# Side-chain replacements in a minibinder against a DUF3788 family protein

The starting design is a helical minibinder of 64 residues, set against a DUF3788 family protein from Bacteroidota.

Target sequence: MNETMLLREKEVIPDDHTLEMAMGIVYPVYHKLMNIIKSEANGLTCQWNYYNDGKAWLMKAVWKKKTVFWLSVWEGYFKVGFFFTEKTITGIHELPISQMIKDSIPDARPVGRLIPLSINVEKTDQTDDLIQLVNYKKHLK

Starting binder sequence: GPSITAEEVAELYLKEGILFLDRFRYYEIELTDEFINGVKDNLDDGDQQFFVMMVQEYRKEQAQ

Computed backbone of the complex, before any changes:
Amino acid sequence: MNETMLLREKEVIPDDHTLEMAMGIVYPVYHKLMNIIKSEANGLTCQWNYYNDGKAWLMKAVWKKKTVFWLSVWEGYFKVGFFFTEKTITGIHELPISQMIKDSIPDARPVGRLIPLSINVEKTDQTDDLIQLVNYKKHLK
Amino acid sequence: GPSITAEEVAELYLKEGILFLDRFRYYEIELTDEFINGVKDNLDDGDQQFFVMMVQEYRKEQAQ
């Protein structure tokens, strides 16, 4: 199982070099995703912070006052996490994204009123799906 | 053991930087939907999501 989270040391700042070393072959996927979401057309800002709770560097992607997704670095992939509600998660079935993501929704365990949707990103061909989810989340009420 | 309200959990995090995980462990909190939503109602959007991530982490610990 590839369940080992990286970037767990506060003093190891996640600059571009550190991210490239930690992510290895998936770094080009991360770099492409960042270029797209931070572009003028998409307008997200990305904030890396160290969280003493959980002891890891996490990235928060924000549009206006909305936290669109979270990103964490793991051995062999990076994880993109979205949060939805019961009312907003059903619209994901209408998106032109992989059936694997849609099939994972019934297994998601709500936490209070929030429903997590997590994607382990290993390949460039997952980028279109992520952008669909980002745009969907951005335009939710 | 000592008890803690959802509002107090949020306040300890926001004002004193007290970790969610440490509070879950110390108080042996029953993380019902009502309690979870009570904590979230005292947090902004990003902190609500982070709190939920810590609830997931705690539940994973308990399953081991």

All structures and outcomes described here are computed, not measured, and come from evaluating the interfaces of predicted complexes.

The binder's fourth helix lies across the target's strands, where Gln49, Phe50, Val52 and Met53 meet a surface that includes target Tyr51, Trp70 and Phe83. Its third helix follows the target loop from Val111 to Leu114, and the start of its second helix meets another loop at target Asp53. Each variant is made from, and compared with, the best design so far, called the incumbent.

## Ile36Met and Val52Arg

This variant is predicted to bind far worse and cannot be placed reliably on the target. In the incumbent, Ile36 rests on target Val111 and Gly112, while Val52 sits among target Phe83, Val111 and Leu114. Burying a long, charged arginine there is probably costly, although the methionine may share the blame.

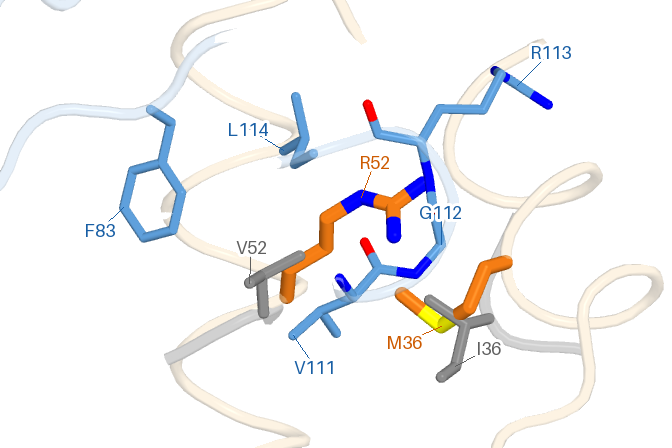
Val52Arg and Ile36Met, overlaid on the earlier pose near target Phe83 and Val111 to Leu114, with old side chains gray, new ones orange and target residues blue. Only one of the repeated predictions is pictured each time, with dashes for its possible hydrogen bonds; only those that persist from model to model count as bonds in the text.

## Leu21Lys

The predicted effect is positive. Leu21, in the second helix, lies against target Asp53 and hydrogen-bonds to it through the main chain. Lysine preserves these interactions and adds a hydrogen bond to the aspartate's backbone, while binder Met54 gains contact with target Gly54. A flexible, positively charged donor plausibly suits this acidic loop. The variant becomes the incumbent.

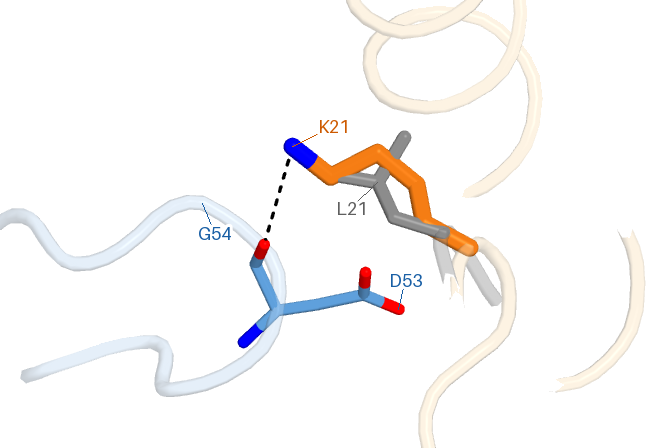
Leu21Lys beside target Asp53 and Gly54.

## Lys21His

Predicted affinity decreases. Histidine retains the main-chain hydrogen bond to target Asp53, but loses lysine's packing and its bond to the target backbone. The shorter, stiffer and mostly neutral side chain seems unable to follow the loop as closely, so Lys21 stays.

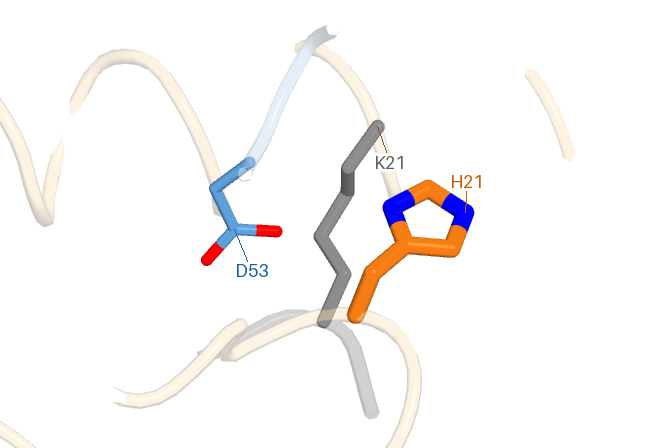
Lys21His beside target Asp53.

## Phe20Val and Asp45Glu

The pair is expected to make a much weaker binder. Valine keeps position 20's main-chain bond to target Asp53. Glutamate, in the fourth helix, still bonds to the backbone of target Thr67 and also touches target Lys66.

Elsewhere, binder Asn37 and Gln49 lose their hydrogen bonds to the target backbone and Gln56 leaves target Val111, while Lys40 engages target Gly112. This suggests a shift in how the binder sits, which either replacement could cause.

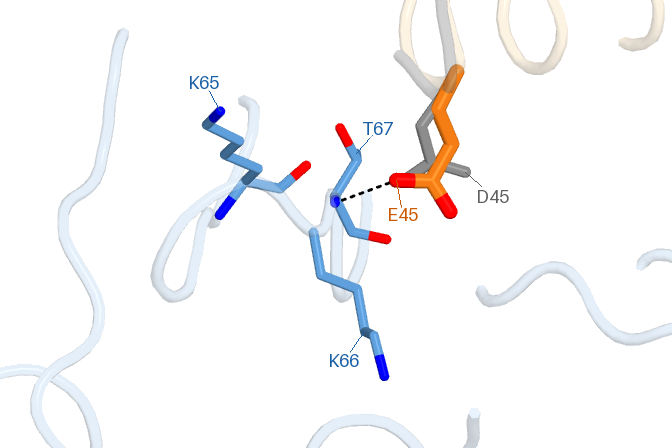
Asp45Glu near target Lys65, Lys66 and Thr67.

## Gly46Trp

Predicted affinity falls sharply, and no dependable binding arrangement emerges. Gly46, in the fourth helix, only grazes target Thr67 and Trp70. Such light contact need not mean spare room: having no side chain may be what lets the helix approach, and a bulky indole would obstruct it.

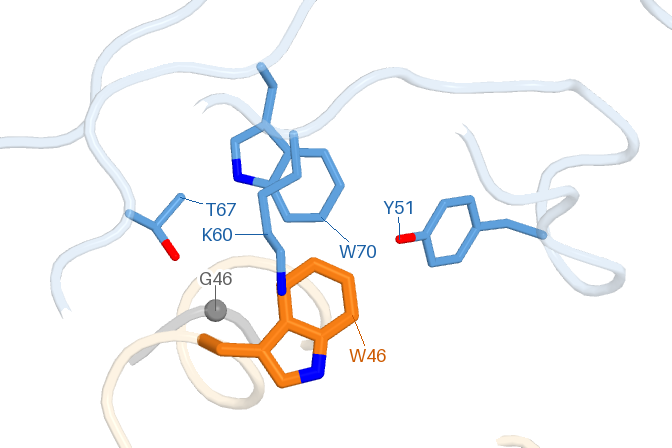
Gly46Trp near target Tyr51, Lys60, Thr67 and Trp70.

## Asn37Leu and Arg59Met

Together these have a strongly negative predicted effect, leaving the binder's position uncertain. In the incumbent, Asn37 lies against target Gly112 and Arg113 and hydrogen-bonds to the latter's backbone, while Arg59 just brushes target Pro110 and Val111. Leucine's side chain cannot form that bond, a plausible cost that cannot be separated from the loss of the arginine.

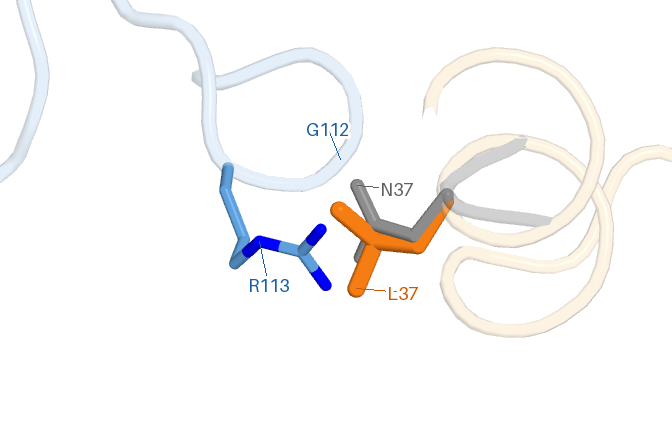
Asn37Leu, overlaid on the earlier pose beside target Gly112 and Arg113.

## Met53Phe

This variant is predicted to bind much worse, with no trustworthy model of the complex. Binder Met53 normally nestles against target Trp70 and Phe83. Phenylalanine is also hydrophobic, but its rigid ring probably cannot fit a space to which methionine's flexible chain adapts.

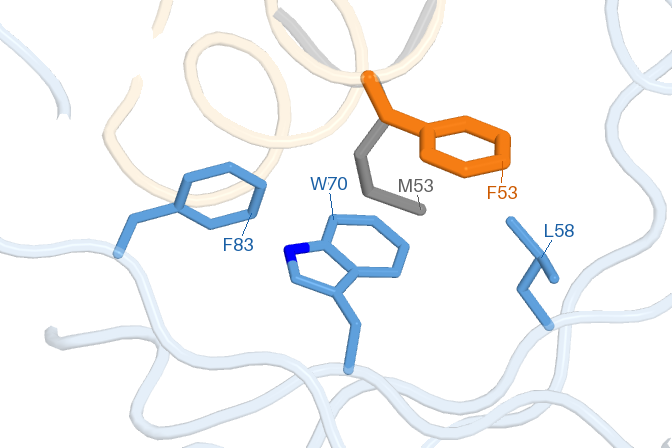
Met53Phe among target Leu58, Trp70 and Phe83.

## Arg59Gln

The predicted effect is negative. Glutamine gives up arginine's glancing contact with target Pro110 and Val111, late in the fourth helix. Binder Asn37 also loses its packing on target Gly112 and its bond to the Arg113 backbone, while Lys40 moves onto Gly112. A peripheral residue may thus help to position the binder along this loop.

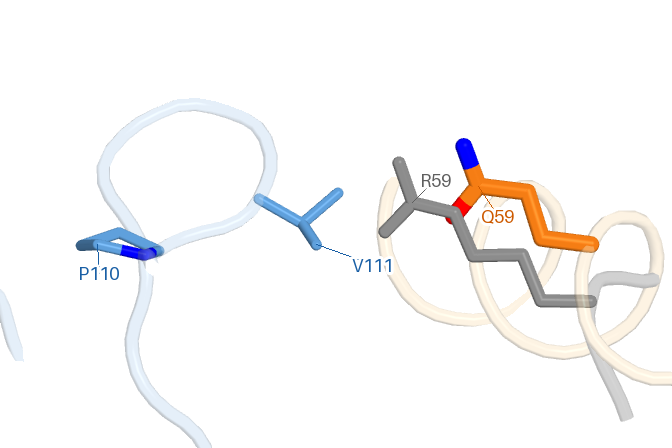
Arg59Gln near target Pro110 and Val111.

## Phe50Tyr

Predicted affinity is essentially unchanged. Tyrosine keeps phenylalanine's packing against target Tyr51, Asp53 and Trp70, reaches target Leu58 and hydrogen-bonds to the backbone of target Gly54. Meanwhile, binder Lys21 loses its bond to the Asp53 backbone. Gain and loss may cancel, and the incumbent keeps Phe50.

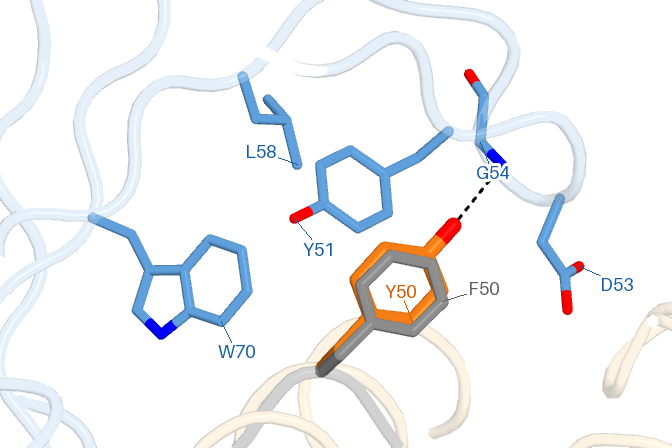
Phe50Tyr among target Tyr51, Asp53, Gly54, Leu58 and Trp70.

## Asp41Glu

The variant is expected to be a far weaker binder. Asp41, in the third helix, forms a salt bridge with target Arg113, whereas glutamate makes no lasting contact. Binder Lys40 is no longer near that arginine either. The charge is conserved, so the extra methylene probably spoils the geometry of the ion pair.

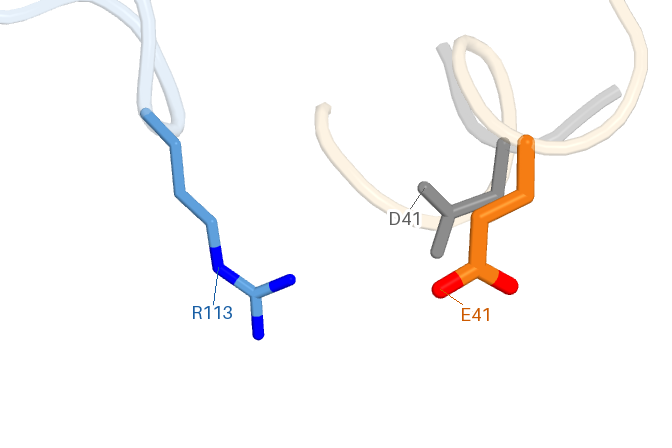
Asp41Glu near target Arg113.

## Asp45Met and Val52Leu

Predicted affinity decreases steeply, and the docking becomes unreliable. Methionine lacks the carboxylate with which Asp45 bonds to the backbone of target Thr67. Leucine remains hydrophobic but may crowd valine's niche among target Phe83, Val111 and Leu114. Either change could be responsible.

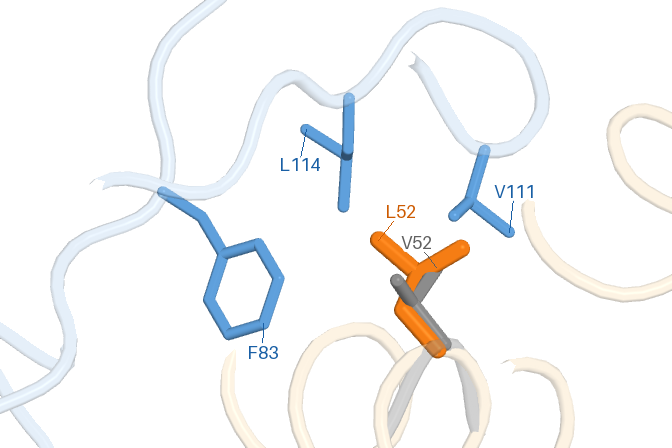
Val52Leu, overlaid on the earlier pose among target Phe83, Val111 and Leu114.

## Lys21Gln and Met54Asn

This combination is predicted to bind far worse and yields no convincing placement. Both original residues meet target Asp53, and Met54 also covers target Gly54. Glutamine removes a positive charge and asparagine shortens a nonpolar side chain, so the pair may weaken the hold on this loop from both sides.

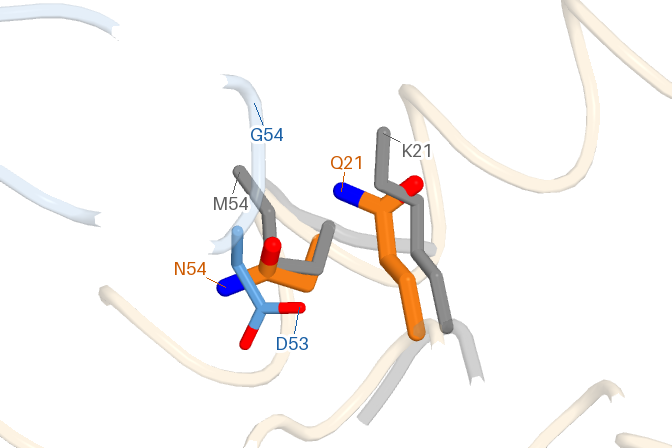
Lys21Gln and Met54Asn near target Asp53 and Gly54.

## Asp45Ser

The predicted effect is strongly negative. Serine loses aspartate's hydrogen bond to the backbone of target Thr67 and finds no stable substitute. It is probably too short, and it lacks a negative charge to complement nearby target Lys65 and Lys66. Made alone, this replacement shows that position 45 itself matters in the predictions.

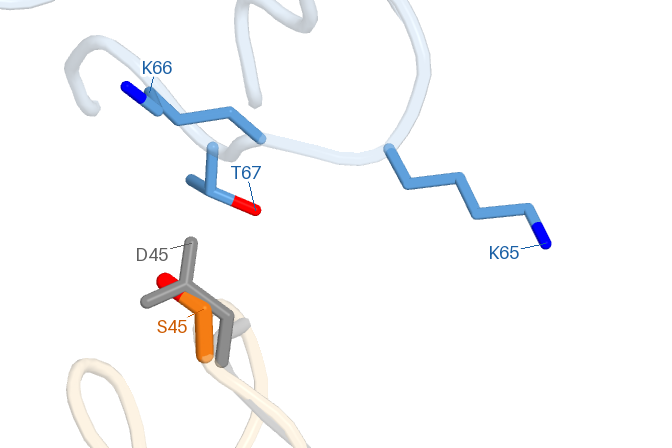
Asp45Ser near target Lys65, Lys66 and Thr67.

## Asp22Glu and Glu30Asp

The variant is expected to be a stronger binder. Neither position 22, in the second helix, nor position 30, in a loop, touches the target consistently before or after, so contacts do not explain the result. Glutamate generally favors helices and aspartate often suits turns, but a benefit to the fold is conjecture. Both replacements enter the incumbent.

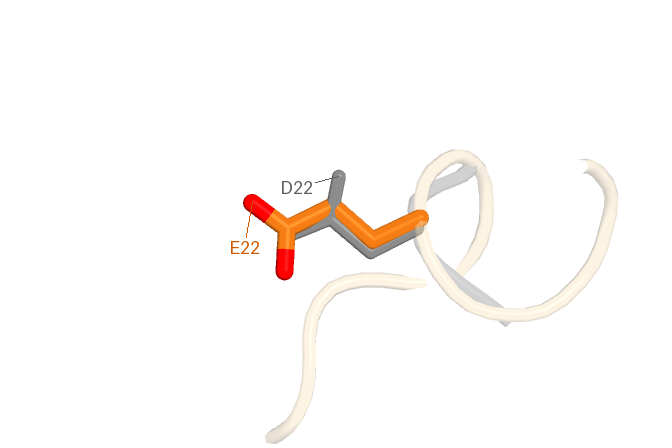
Asp22Glu, with no target residue close enough to be drawn.

## Lys40Leu

Predicted affinity increases. Lys40, in the third helix, leans on target Leu114 but holds a positive charge close to target Arg113. Leucine packs against both, probably relieving repulsion while supplying a nonpolar surface. Binder Asp33 also gains a hydrogen bond to the backbone of target Gly112, and Gln56 moves from target Val111 to Pro116. The incumbent now carries Leu40.

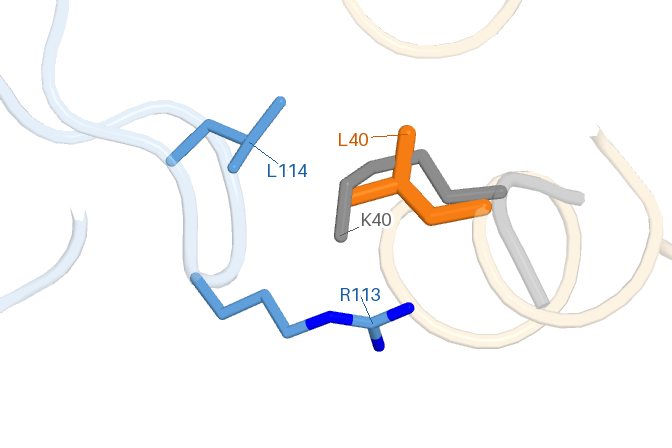
Lys40Leu beside target Arg113 and Leu114.

## Phe20Tyr and Met54Leu

This pair is predicted to bind worse. Tyrosine preserves the main-chain bond from position 20 to target Asp53. Leucine still touches that aspartate but loses methionine's contact with target Gly54, and binder Lys21 stops packing on Asp53. The branched side chain may cover the loop less well, though tyrosine's share is unknown. The incumbent stands.

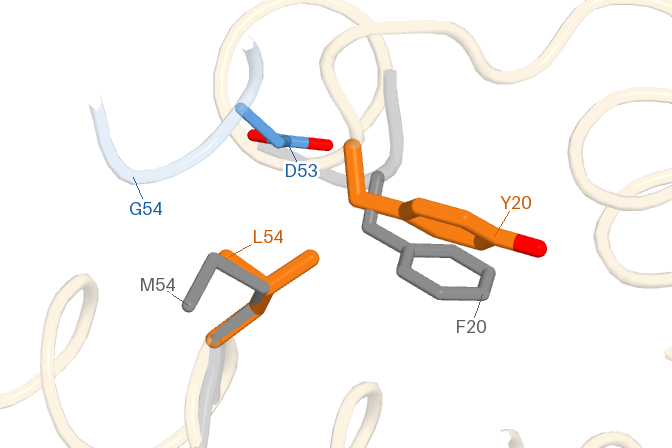
Met54Leu and Phe20Tyr near target Asp53 and Gly54.

## The final design

The best design carries Leu21Lys, Asp22Glu, Glu30Asp and Lys40Leu. It is predicted to bind far better than the starting design, and its interface is modelled with confidence.

Final binder sequence: GPSITAEEVAELYLKEGILFKERFRYYEIDLTDEFINGVLDNLDDGDQQFFVMMVQEYRKEQAQ

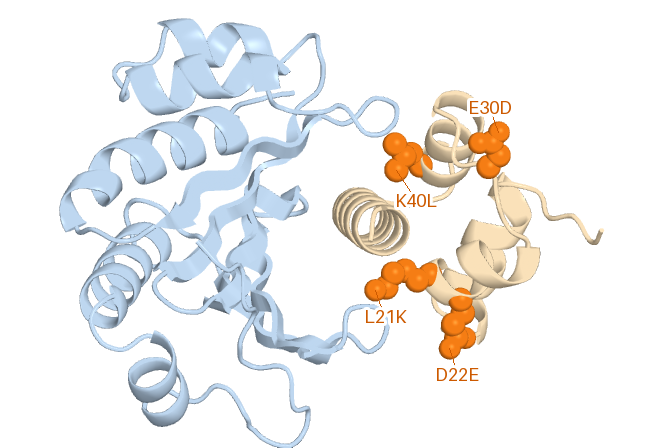
The final complex, with the target pale blue, the binder pale orange and the side chains that differ from the start as orange spheres.

## What the predictions favor

Over the target's strands, the predictions favor a close-fitting fourth helix: glycine at binder position 46, flexible methionine at 53, and phenylalanine or tyrosine at 50. Gln49, never varied, hydrogen-bonds to target Thr67 and Trp70. Compact Val52 also appears worth keeping, although its replacements were only tried in pairs.

Along the target loop from Val111 to Leu114, they favor nonpolar leucine at binder position 40 and aspartate at 41 to pair with target Arg113, with Ile36 and Asn37 retained and Arg59 at the edge. Binder Asp45 supplies a hydrogen bond to the target backbone at Thr67. Beside target Asp53, binder Lys21 is preferred, with Met54 alongside it. Glu22 and Asp30 are favored as a pair, for reasons the interface does not reveal.

The features to avoid are bulky rings at binder positions 46 and 53, a positive charge at 40, histidine at 21, serine at 45 and glutamine at 59. Even the conservative step from aspartate to glutamate at 41 is strongly disfavored, which suggests that this target selects for length and shape as well as charge.